Interviewer: The target is a bacterial ABM domain-containing protein, with this sequence: MSQPIYVTAKFRIKTEKLSEANALMQNLITKTLQNEENCISYTYLKNNNVENEFTSFEIWKDADAEANHWTTSHIAEALKQLPEMLETEPEINKWNRI

The starting antibody Fv, numbered sequentially along each chain, is: VH: QVQLVESGGGVVQPGRSLRLSCASSGFTISNADMHWVRQPPGKGLEWVAFIEFDGSRKYYSDSVKGRFTISRDNSKNTVYLQMNSLRAEDTALYYCARNPHYSNFGSRRDYWGQGTLVTVSS VL: EIVLTQSPSSLSASVQDRVTITCRASQVILAFLAWFQQKPGKAPKLLIYAADVLHSGVPSRFRGSGSGTDFTLTISSLQPEDFATYYCQQYYSAPHTFGGGTKVDIK

Here is the predicted structure of the unmutated complex.
Amino acid sequence: MSQPIYVTAKFRIKTEKLSEANALMQNLITKTLQNEENCISYTYLKNNNVENEFTSFEIWKDADAEANHWTTSHIAEALKQLPEMLETEPEINKWNRI
Amino acid sequence: QVQLVESGGGVVQPGRSLRLSCASSGFTISNADMHWVRQPPGKGLEWVAFIEFDGSRKYYSDSVKGRFTISRDNSKNTVYLQMNSLRAEDTALYYCARNPHYSNFGSRRDYWGQGTLVTVSS
Amino acid sequence: EIVLTQSPSSLSASVQDRVTITCRASQVILAFLAWFQQKPGKAPKLLIYAADVLHSGVPSRFRGSGSGTDFTLTISSLQPEDFATYYCQQYYSAPHTFGGGTKVDIK
């Protein structure tokens, strides 16, 4: 039995792009939850101590659900904009519950 | 300064094995998906294999599946391609690469090595 | 496996010409399509990703368009440094196949 996959993607946004990035992240939350039935949870969190730093917090039914996320139209659209907004290269980690 | 350097190519007979290495300097591969692309002399680009940043998934072209194995050692900042049961049609310049359009959340870094030549002939 | 068919396989053009190269996918790949330029003896260089997003540092005379199965690379005013071979690549699903290439030669 496959277990849920937890994913975090930590990154910093260029300060002049914060409003645009926030709108992009809100749209990704909405589209992912509406259109991907095997997404258990999908959100972005802001670091309270570092103004331009964020992490995704994602829970996927299995590894296939996580892989399919990257072939969706909402991700395709987001990747047209997001690279120019980033200050740092994203740090992506995948986790299993203990 | 960012650099990818392939090594391990050479001339071998059919049925033999080679192991290619791709060493990275100037950036950490631990957050990057990496792939191998080959180009036979005078011909086009052929995708060979892909490995996710954490090694959790590996993908191969049909022409190499079952014979080639991609792997990574993030502590050595290196990706490998183990090539078994080599055939004449595997003769090519082998590039390792990292491209911004992969799952690395849209990184803008487009890095290729200079390639390492593998020649398979009797 | 997703097959990418590039056309033409080669073309001849003059400096300042408008050049159009097409790439057709055997199935829908949304916008997961990249274009590369390669000069003899050099590694490929990314021009465009996501079908129409210009990679940083690439001249604005390069333009990508299309989605789904039909994609186009356009060079609006060909320059001497643009004589090269161009490849499309899909990255919708593995294997991440390349097109056969289009060689752009001086007329």
């Amino acid at each position: 039995m496959s277990q849920p996959i937890y994913v975090t993607a930590k990154f910093r946004i260029k300060t002049e792009k914060l409003s645009e990035a926030n709108a992009l992240m809100q749209n990704l939350i909405t589209k992912t939850l509406q259109n991907e039935e095997n997404c258990i949870s999908y959100t972005y969190l802001k670091n309270n101590n570092v103004e331009n730093e964020f992490t995704s917090f994602e829970i996927w039914k299995d590894a296939d659900a996580e892989a399919n996320h990257w072939t969706t139209s909402h991700i395709a659209e987001a990747l047209k904009q997001l690279p120019e907004m980033l200050e740092t290269e994203p740090e992506i980690n995948k986790w299993n519950r203990i | 300064q960012v650099q990818l350097v392939e090594s391990g190519g050479g001339v071998v007979q059919p049925g033999r094995s080679l192991r290619l290495s791709c060493a990275s300097s100037g950036f950490t591969i631990s957050n990057a998906d990496m792939h191998w692309v080959r180009q036979p002399p005078g011909k086009g680009l052929e995708w060979v294999a892909f490995i996710e940043f954490d090694g959790s998934r590996k993908y191969y072209s049909d022409s190499v599946k079952g014979r080639f194995t991609i792997s990574r050692d993030n502590s050595k900042n290196t990706v490998y391609l183990q090539m078994n049961s080599l055939r004449a049609e595997d003769t090519a310049l082998y590039y390792c690469a990292r491209n911004p359009h992969y799952s690395n959340f849209g990184s803008r870094r487009d890095y290729w090595g200079q390639g390492t030549l593998v020649t398979v002939s009797s | 496996e997703i097959v990418l068919t590039q056309s033409p396989s080669s073309l001849s053009a003059s400096v300042q010409d408008r050049v159009t190269i097409t790439c057709r996918a055997s199935q829908v790949i949304l916008a997961f399509l990249a274009w590369f330029q390669q000069k003899p003896g050099k590694a490929p260089k990314l021009l465009i990703y996501a079908a129409d997003v210009l990679h940083s540092g690439v001249p604005s005379r390069f333009r990508g368009s299309g989605s789904g199965t039909d994609f186009t690379l356009t060079i609006s005013s060909l320059q001497p440094e643009d004589f090269a071979t161009y490849y499309c690549q899909q990255y919708y699903s593995a294997p991440h196949t390349f097109g056969g290439g289009t060689k752009v030669d001086i007329k």

Designer: Every structure and every shift in binding here is a computed prediction, with no measurement to confirm it.

Interviewer: What does light-chain F32H, in CDR-L1, do?

Designer: It is expected to hurt binding. The phenylalanine rests against W70, T71 and A76 on a helical part of the target, while the histidine candidate has no reliable pose. A smaller, more polar ring may suit that patch less well.

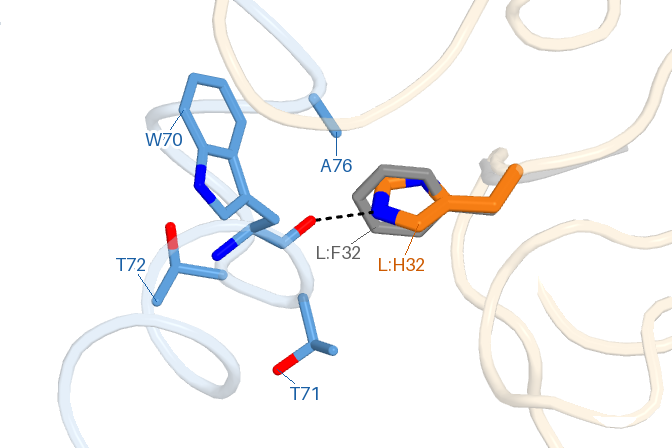
Light-chain F32H beside target W70, T71, T72 and A76, with the old side chain gray, the new one orange and target residues blue. Dashes in these pictures mark polar contacts in a single prediction; only those that persist from model to model count as bonds in the text.

Interviewer: And heavy-chain R57K, in CDR-H2?

Designer: That edit is predicted to diminish binding sharply. The arginine forms a salt bridge with target E66, hydrogen bonds to the backbone of A63 and lies against A67, despite the nearby positive charge of target K94. The lysine candidate cannot be placed with confidence. Since lysine keeps the charge, I infer that arginine's reach and branched hydrogen-bonding group matter.

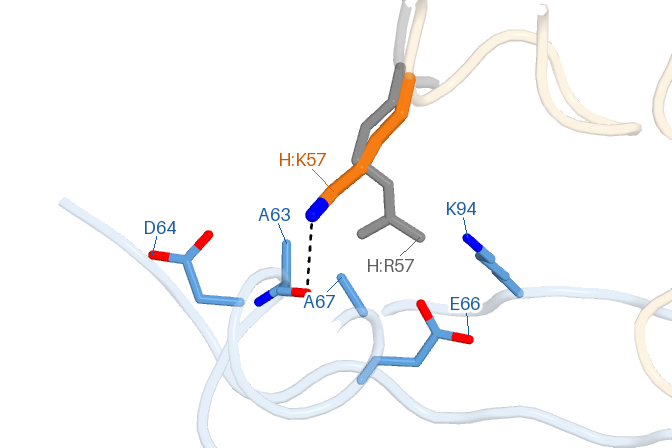
Heavy-chain R57K with target A63, E66, A67 and K94.

Interviewer: How about light-chain Y92S, in CDR-L3?

Designer: Binding is predicted to diminish. The tyrosine sits against target T71, which serine only grazes, probably because it is too short. The starting design remains the running best.

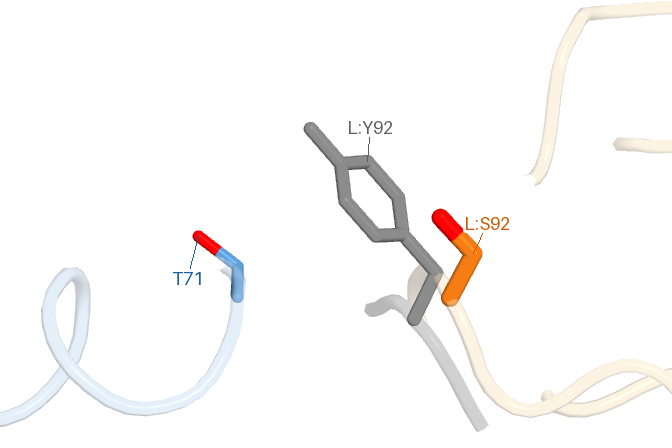
Light-chain Y92S next to target T71.

Interviewer: What happens with heavy-chain D110V, in CDR-H3?

Designer: This is expected to help, and the candidate becomes the running best. Neither residue keeps a contact with the target, but heavy-chain Y102 gains one with target W70. Replacing a charge with a branched hydrophobic side chain may change how the loop sits.

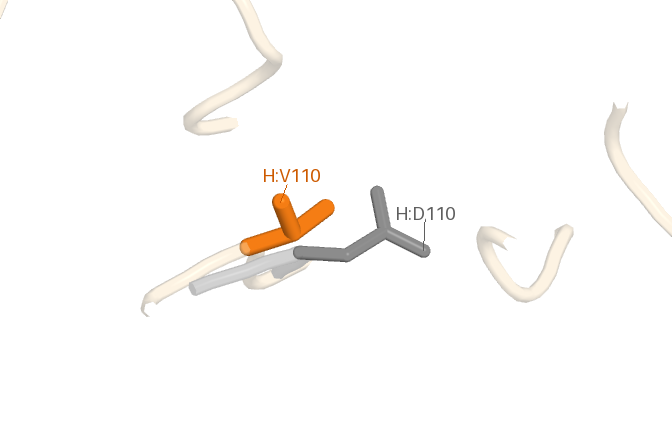
Heavy-chain D110V, with no target residue near enough to draw.

Interviewer: On that background, what of heavy-chain R57V?

Designer: It is expected to hurt badly, and no dependable pose emerges. Valine can supply neither the salt bridge to target E66 nor the side-chain hydrogen bond to the A63 backbone. Together with the lysine result, this suggests that the site needs arginine's shape as well as its charge.

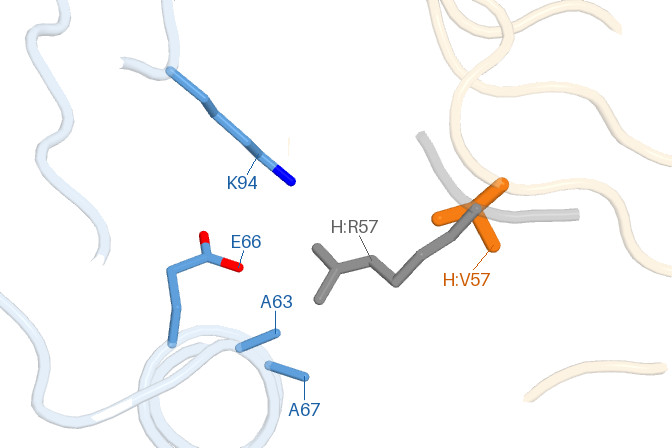
Heavy-chain R57V with target A63, E66, A67 and K94.

Interviewer: How does light-chain Y92R fare?

Designer: A large boost in binding is predicted, so it joins heavy-chain D110V in the running best. Arginine preserves the contact with target T71 and adds a hydrogen bond to its backbone. A long, flexible donor plausibly reaches a carbonyl that tyrosine does not. Elsewhere, heavy-chain F105 leaves target A9 and meets F11 and L86, which may also contribute.

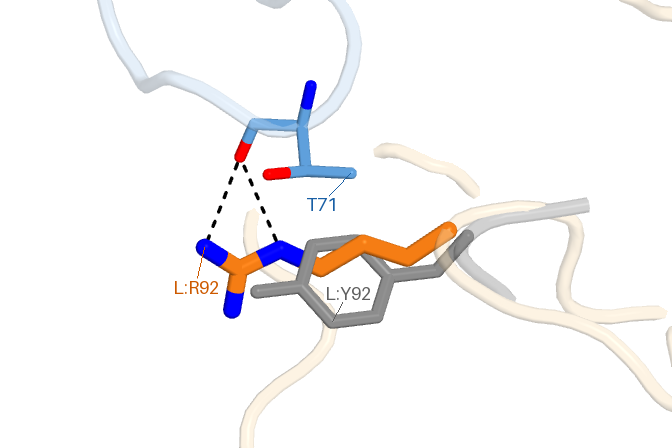
Light-chain Y92R beside target T71.

Interviewer: What about heavy-chain R108G, in CDR-H3?

Designer: Predicted binding is about the same, so the arginine stays. It touches target P83 and hydrogen bonds to its backbone, whereas glycine holds no lasting contact. Those interactions apparently bring little net benefit.

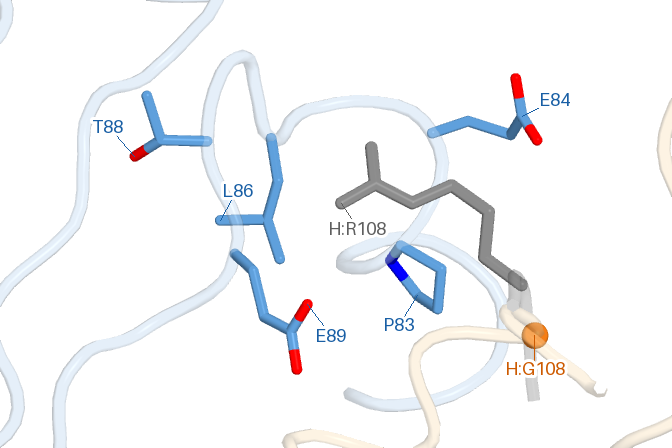
Heavy-chain R108G near target P83, E84, L86 and E89.

Interviewer: And heavy-chain N31R, in CDR-H1?

Designer: Little change in binding is expected, and the edit is not kept. The asparagine only brushes target E89 through I92, while arginine lies against target E91 and forms a salt bridge with it. The cost of desolvating the charges and ordering a long side chain may cancel the gain.

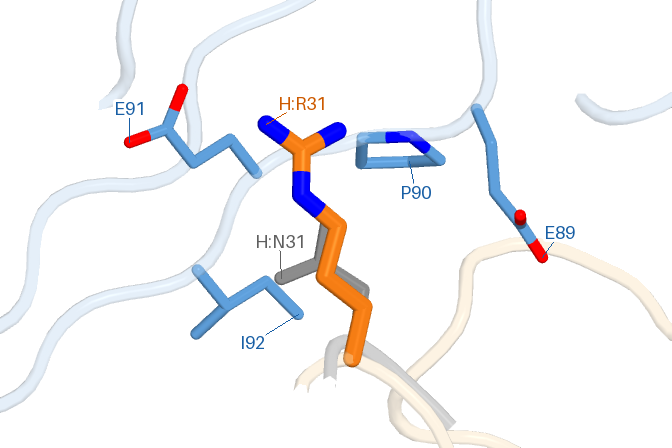
Heavy-chain N31R alongside target E89, P90, E91 and I92.

Interviewer: What comes of light-chain F32L?

Designer: It is predicted to diminish binding greatly. In the running best, phenylalanine covers target T71 and A76, but leucine retains only A76. Heavy-chain F105 also loses target L86, and heavy-chain R108 loses its hydrogen bond to target P83. Hydrophobicity alone seems insufficient here.

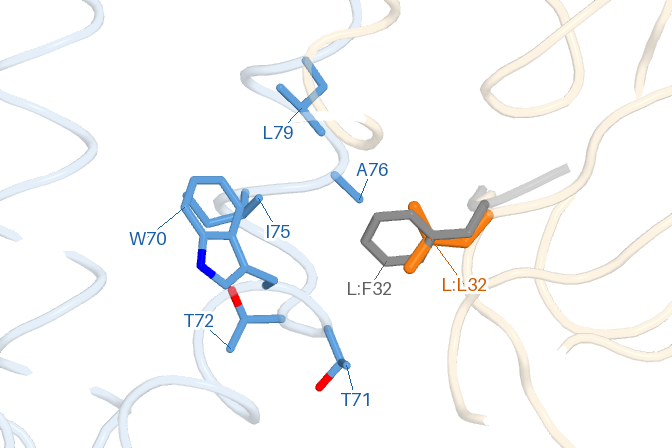
Light-chain F32L with target W70, T71, I75 and A76.

Interviewer: And light-chain F32I?

Designer: This too is expected to hurt severely. Isoleucine likewise keeps target A76 and gives up T71, while heavy-chain F105 parts from target F11 and L86. My inference is that a broad, flat ring spans this surface in a way branched side chains cannot.

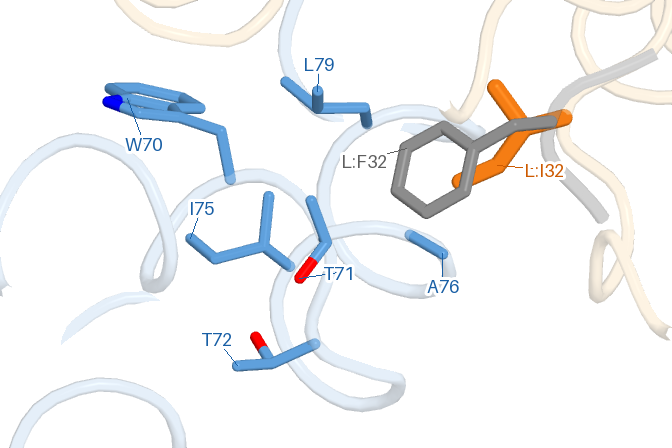
Light-chain F32I with target W70, T71, I75 and A76.

Interviewer: What does heavy-chain S56G do in CDR-H2?

Designer: It leaves predicted binding roughly level, and the running best keeps serine. Glycine drops a hydrogen bond to target K94, and heavy-chain E52 comes close to the similarly charged target E66. The contacts do not explain why this costs so little.

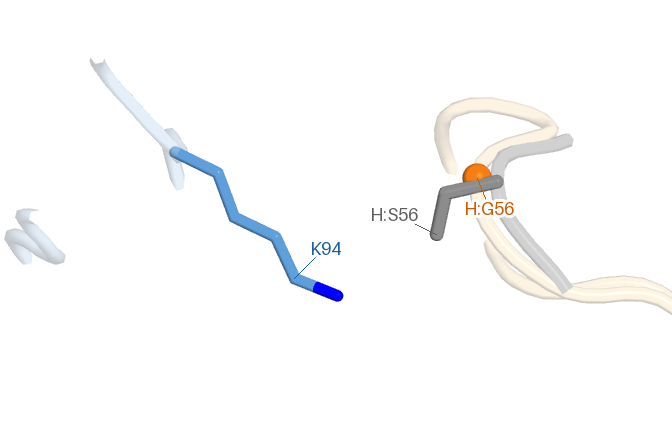
Heavy-chain S56G near target K94.

Interviewer: How about light-chain R92T?

Designer: Binding is predicted to diminish steeply. Arginine lies against target T71 and bonds to its backbone, while the threonine candidate yields no trustworthy pose. As with serine, a short hydroxyl side chain probably lacks the reach.

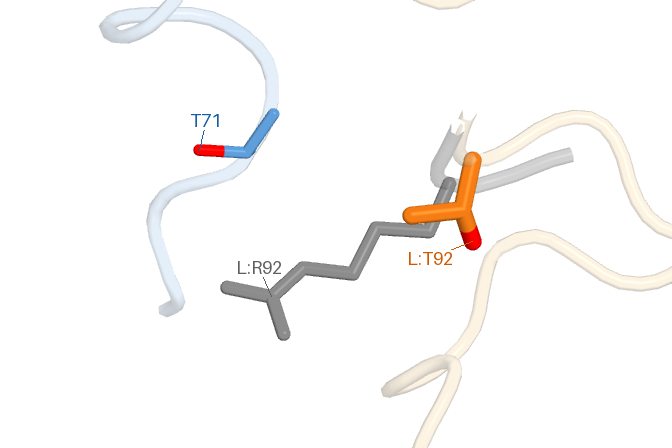
Light-chain R92T beside target T71.

Interviewer: What happens with heavy-chain N99T, in CDR-H3?

Designer: It is predicted to boost binding and is carried into the running best. Neither residue engages the target steadily, yet the loop's contacts are redistributed. Heavy-chain P100 now meets target E89, heavy-chain H101 meets target I92, and heavy-chain Y102 meets target L82. Meanwhile, heavy-chain F105 lets go of target F11, L82 and L86. Threonine's branching may favor a different loop shape.

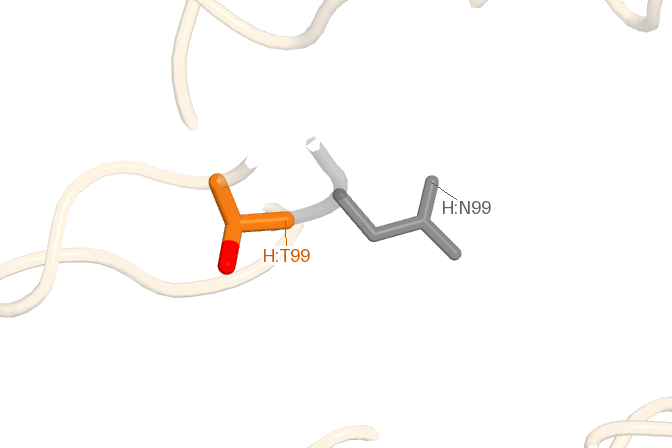
Heavy-chain N99T, with the old binder laid onto the new pose and no target residue near enough to draw.

Interviewer: From there, what does light-chain F32E do?

Designer: It is expected to hurt a great deal. Phenylalanine now touches target T71, I75 and A76, and glutamate keeps only A76. Among other shifts, light-chain Y49 trades contact with target P83 for a hydrogen bond to E84, and heavy-chain S56 loses its bond to target K94. A carboxylate seems a poor substitute for a nonpolar ring on this uncharged patch.

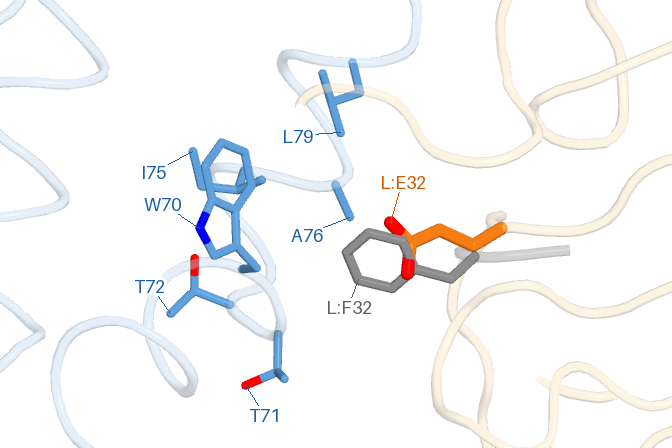
Light-chain F32E with target W70, T71, I75 and A76.

Interviewer: And heavy-chain F53K, in CDR-H2?

Designer: That candidate is predicted to have greatly diminished binding. The ring lies against I92 and K94 on a target strand, whereas lysine makes only a hydrogen bond to the I92 backbone. Target K94 also loses its salt bridge with heavy-chain D54 and its hydrogen bond with heavy-chain S56. Removing the ring and placing a positive charge near K94 plausibly disrupts that cluster, and new hydrophobic contacts from heavy-chain F105 do not make up for it.

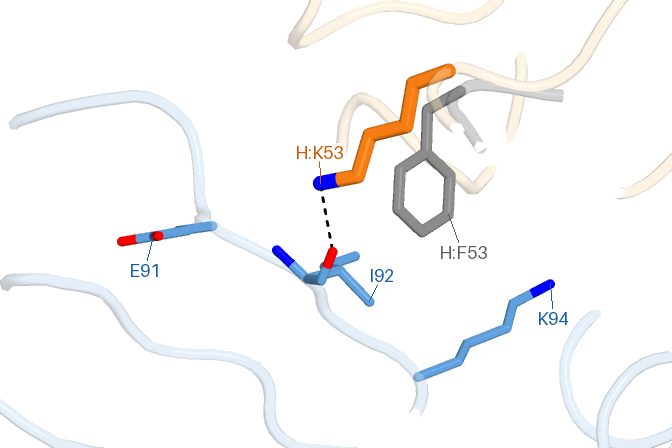
Heavy-chain F53K beside target E91, I92 and K94.

Interviewer: What about heavy-chain Y102V, in CDR-H3?

Designer: The edit is expected to hurt. Tyrosine reaches target W70, L79, L82, L86 and P90, while valine reaches only W70. Heavy-chain F105 picks up target F11, L82 and P90, perhaps compensating in part, but heavy-chain D54, P100 and H101 each lose a contact. Valine appears too small for this hydrophobic surface.

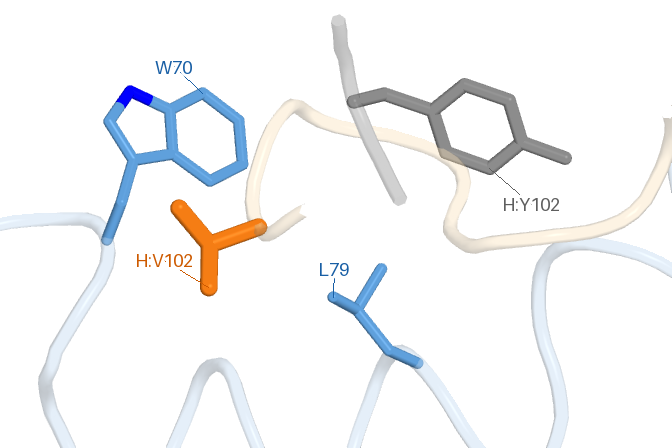
Heavy-chain Y102V near target W70 and L79, with the old binder laid onto the new pose.

Interviewer: Which candidate is best overall?

Designer: The one carrying heavy-chain N99T+D110V and light-chain Y92R. Together these edits are predicted to boost binding greatly over the start, and the interface is modelled with confidence.

Its sequence is: VH: QVQLVESGGGVVQPGRSLRLSCASSGFTISNADMHWVRQPPGKGLEWVAFIEFDGSRKYYSDSVKGRFTISRDNSKNTVYLQMNSLRAEDTALYYCARTPHYSNFGSRRVYWGQGTLVTVSS VL: EIVLTQSPSSLSASVQDRVTITCRASQVILAFLAWFQQKPGKAPKLLIYAADVLHSGVPSRFRGSGSGTDFTLTISSLQPEDFATYYCQQYRSAPHTFGGGTKVDIK

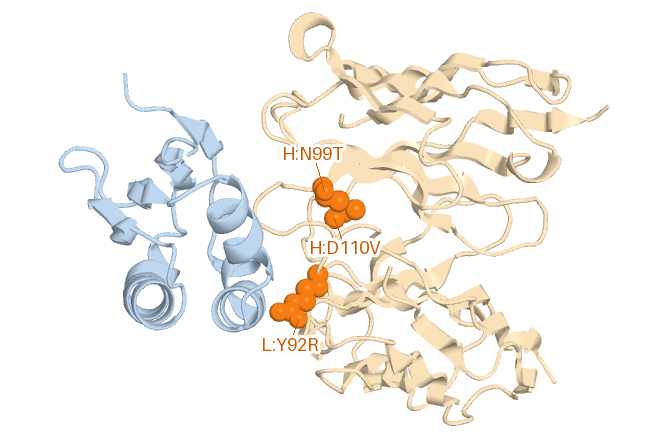
The whole final complex, with the target pale blue, the binder pale orange and side chains that differ from the start as orange spheres.

Interviewer: So what does this target want from a binder?

Designer: The predictions favor aromatic rings at three places: light-chain F32 against target T71, I75 and A76; heavy-chain F53 against target I92 and K94; and heavy-chain Y102 across the hydrophobic surface around target W70 and L82. They favor arginine where it can reach the target backbone, at light-chain 92 for T71 and at heavy-chain 57 for A63, where it also pairs with target E66. Heavy-chain T99 and V110 seem to act indirectly, by shaping CDR-H3.

The final model also pairs heavy-chain E52 and D54 with target K94, heavy-chain R98 with target E89, and light-chain D52 with target K80, though no edit tests those binder positions. Heavy-chain 31, 56 and 108 each tolerate the one substitution tried, so a polar contact gained or lost need not change predicted binding.

The predictions argue against replacing the three rings with smaller or charged side chains, putting lysine or valine at heavy-chain 57, and using short hydroxyl side chains at light-chain 92.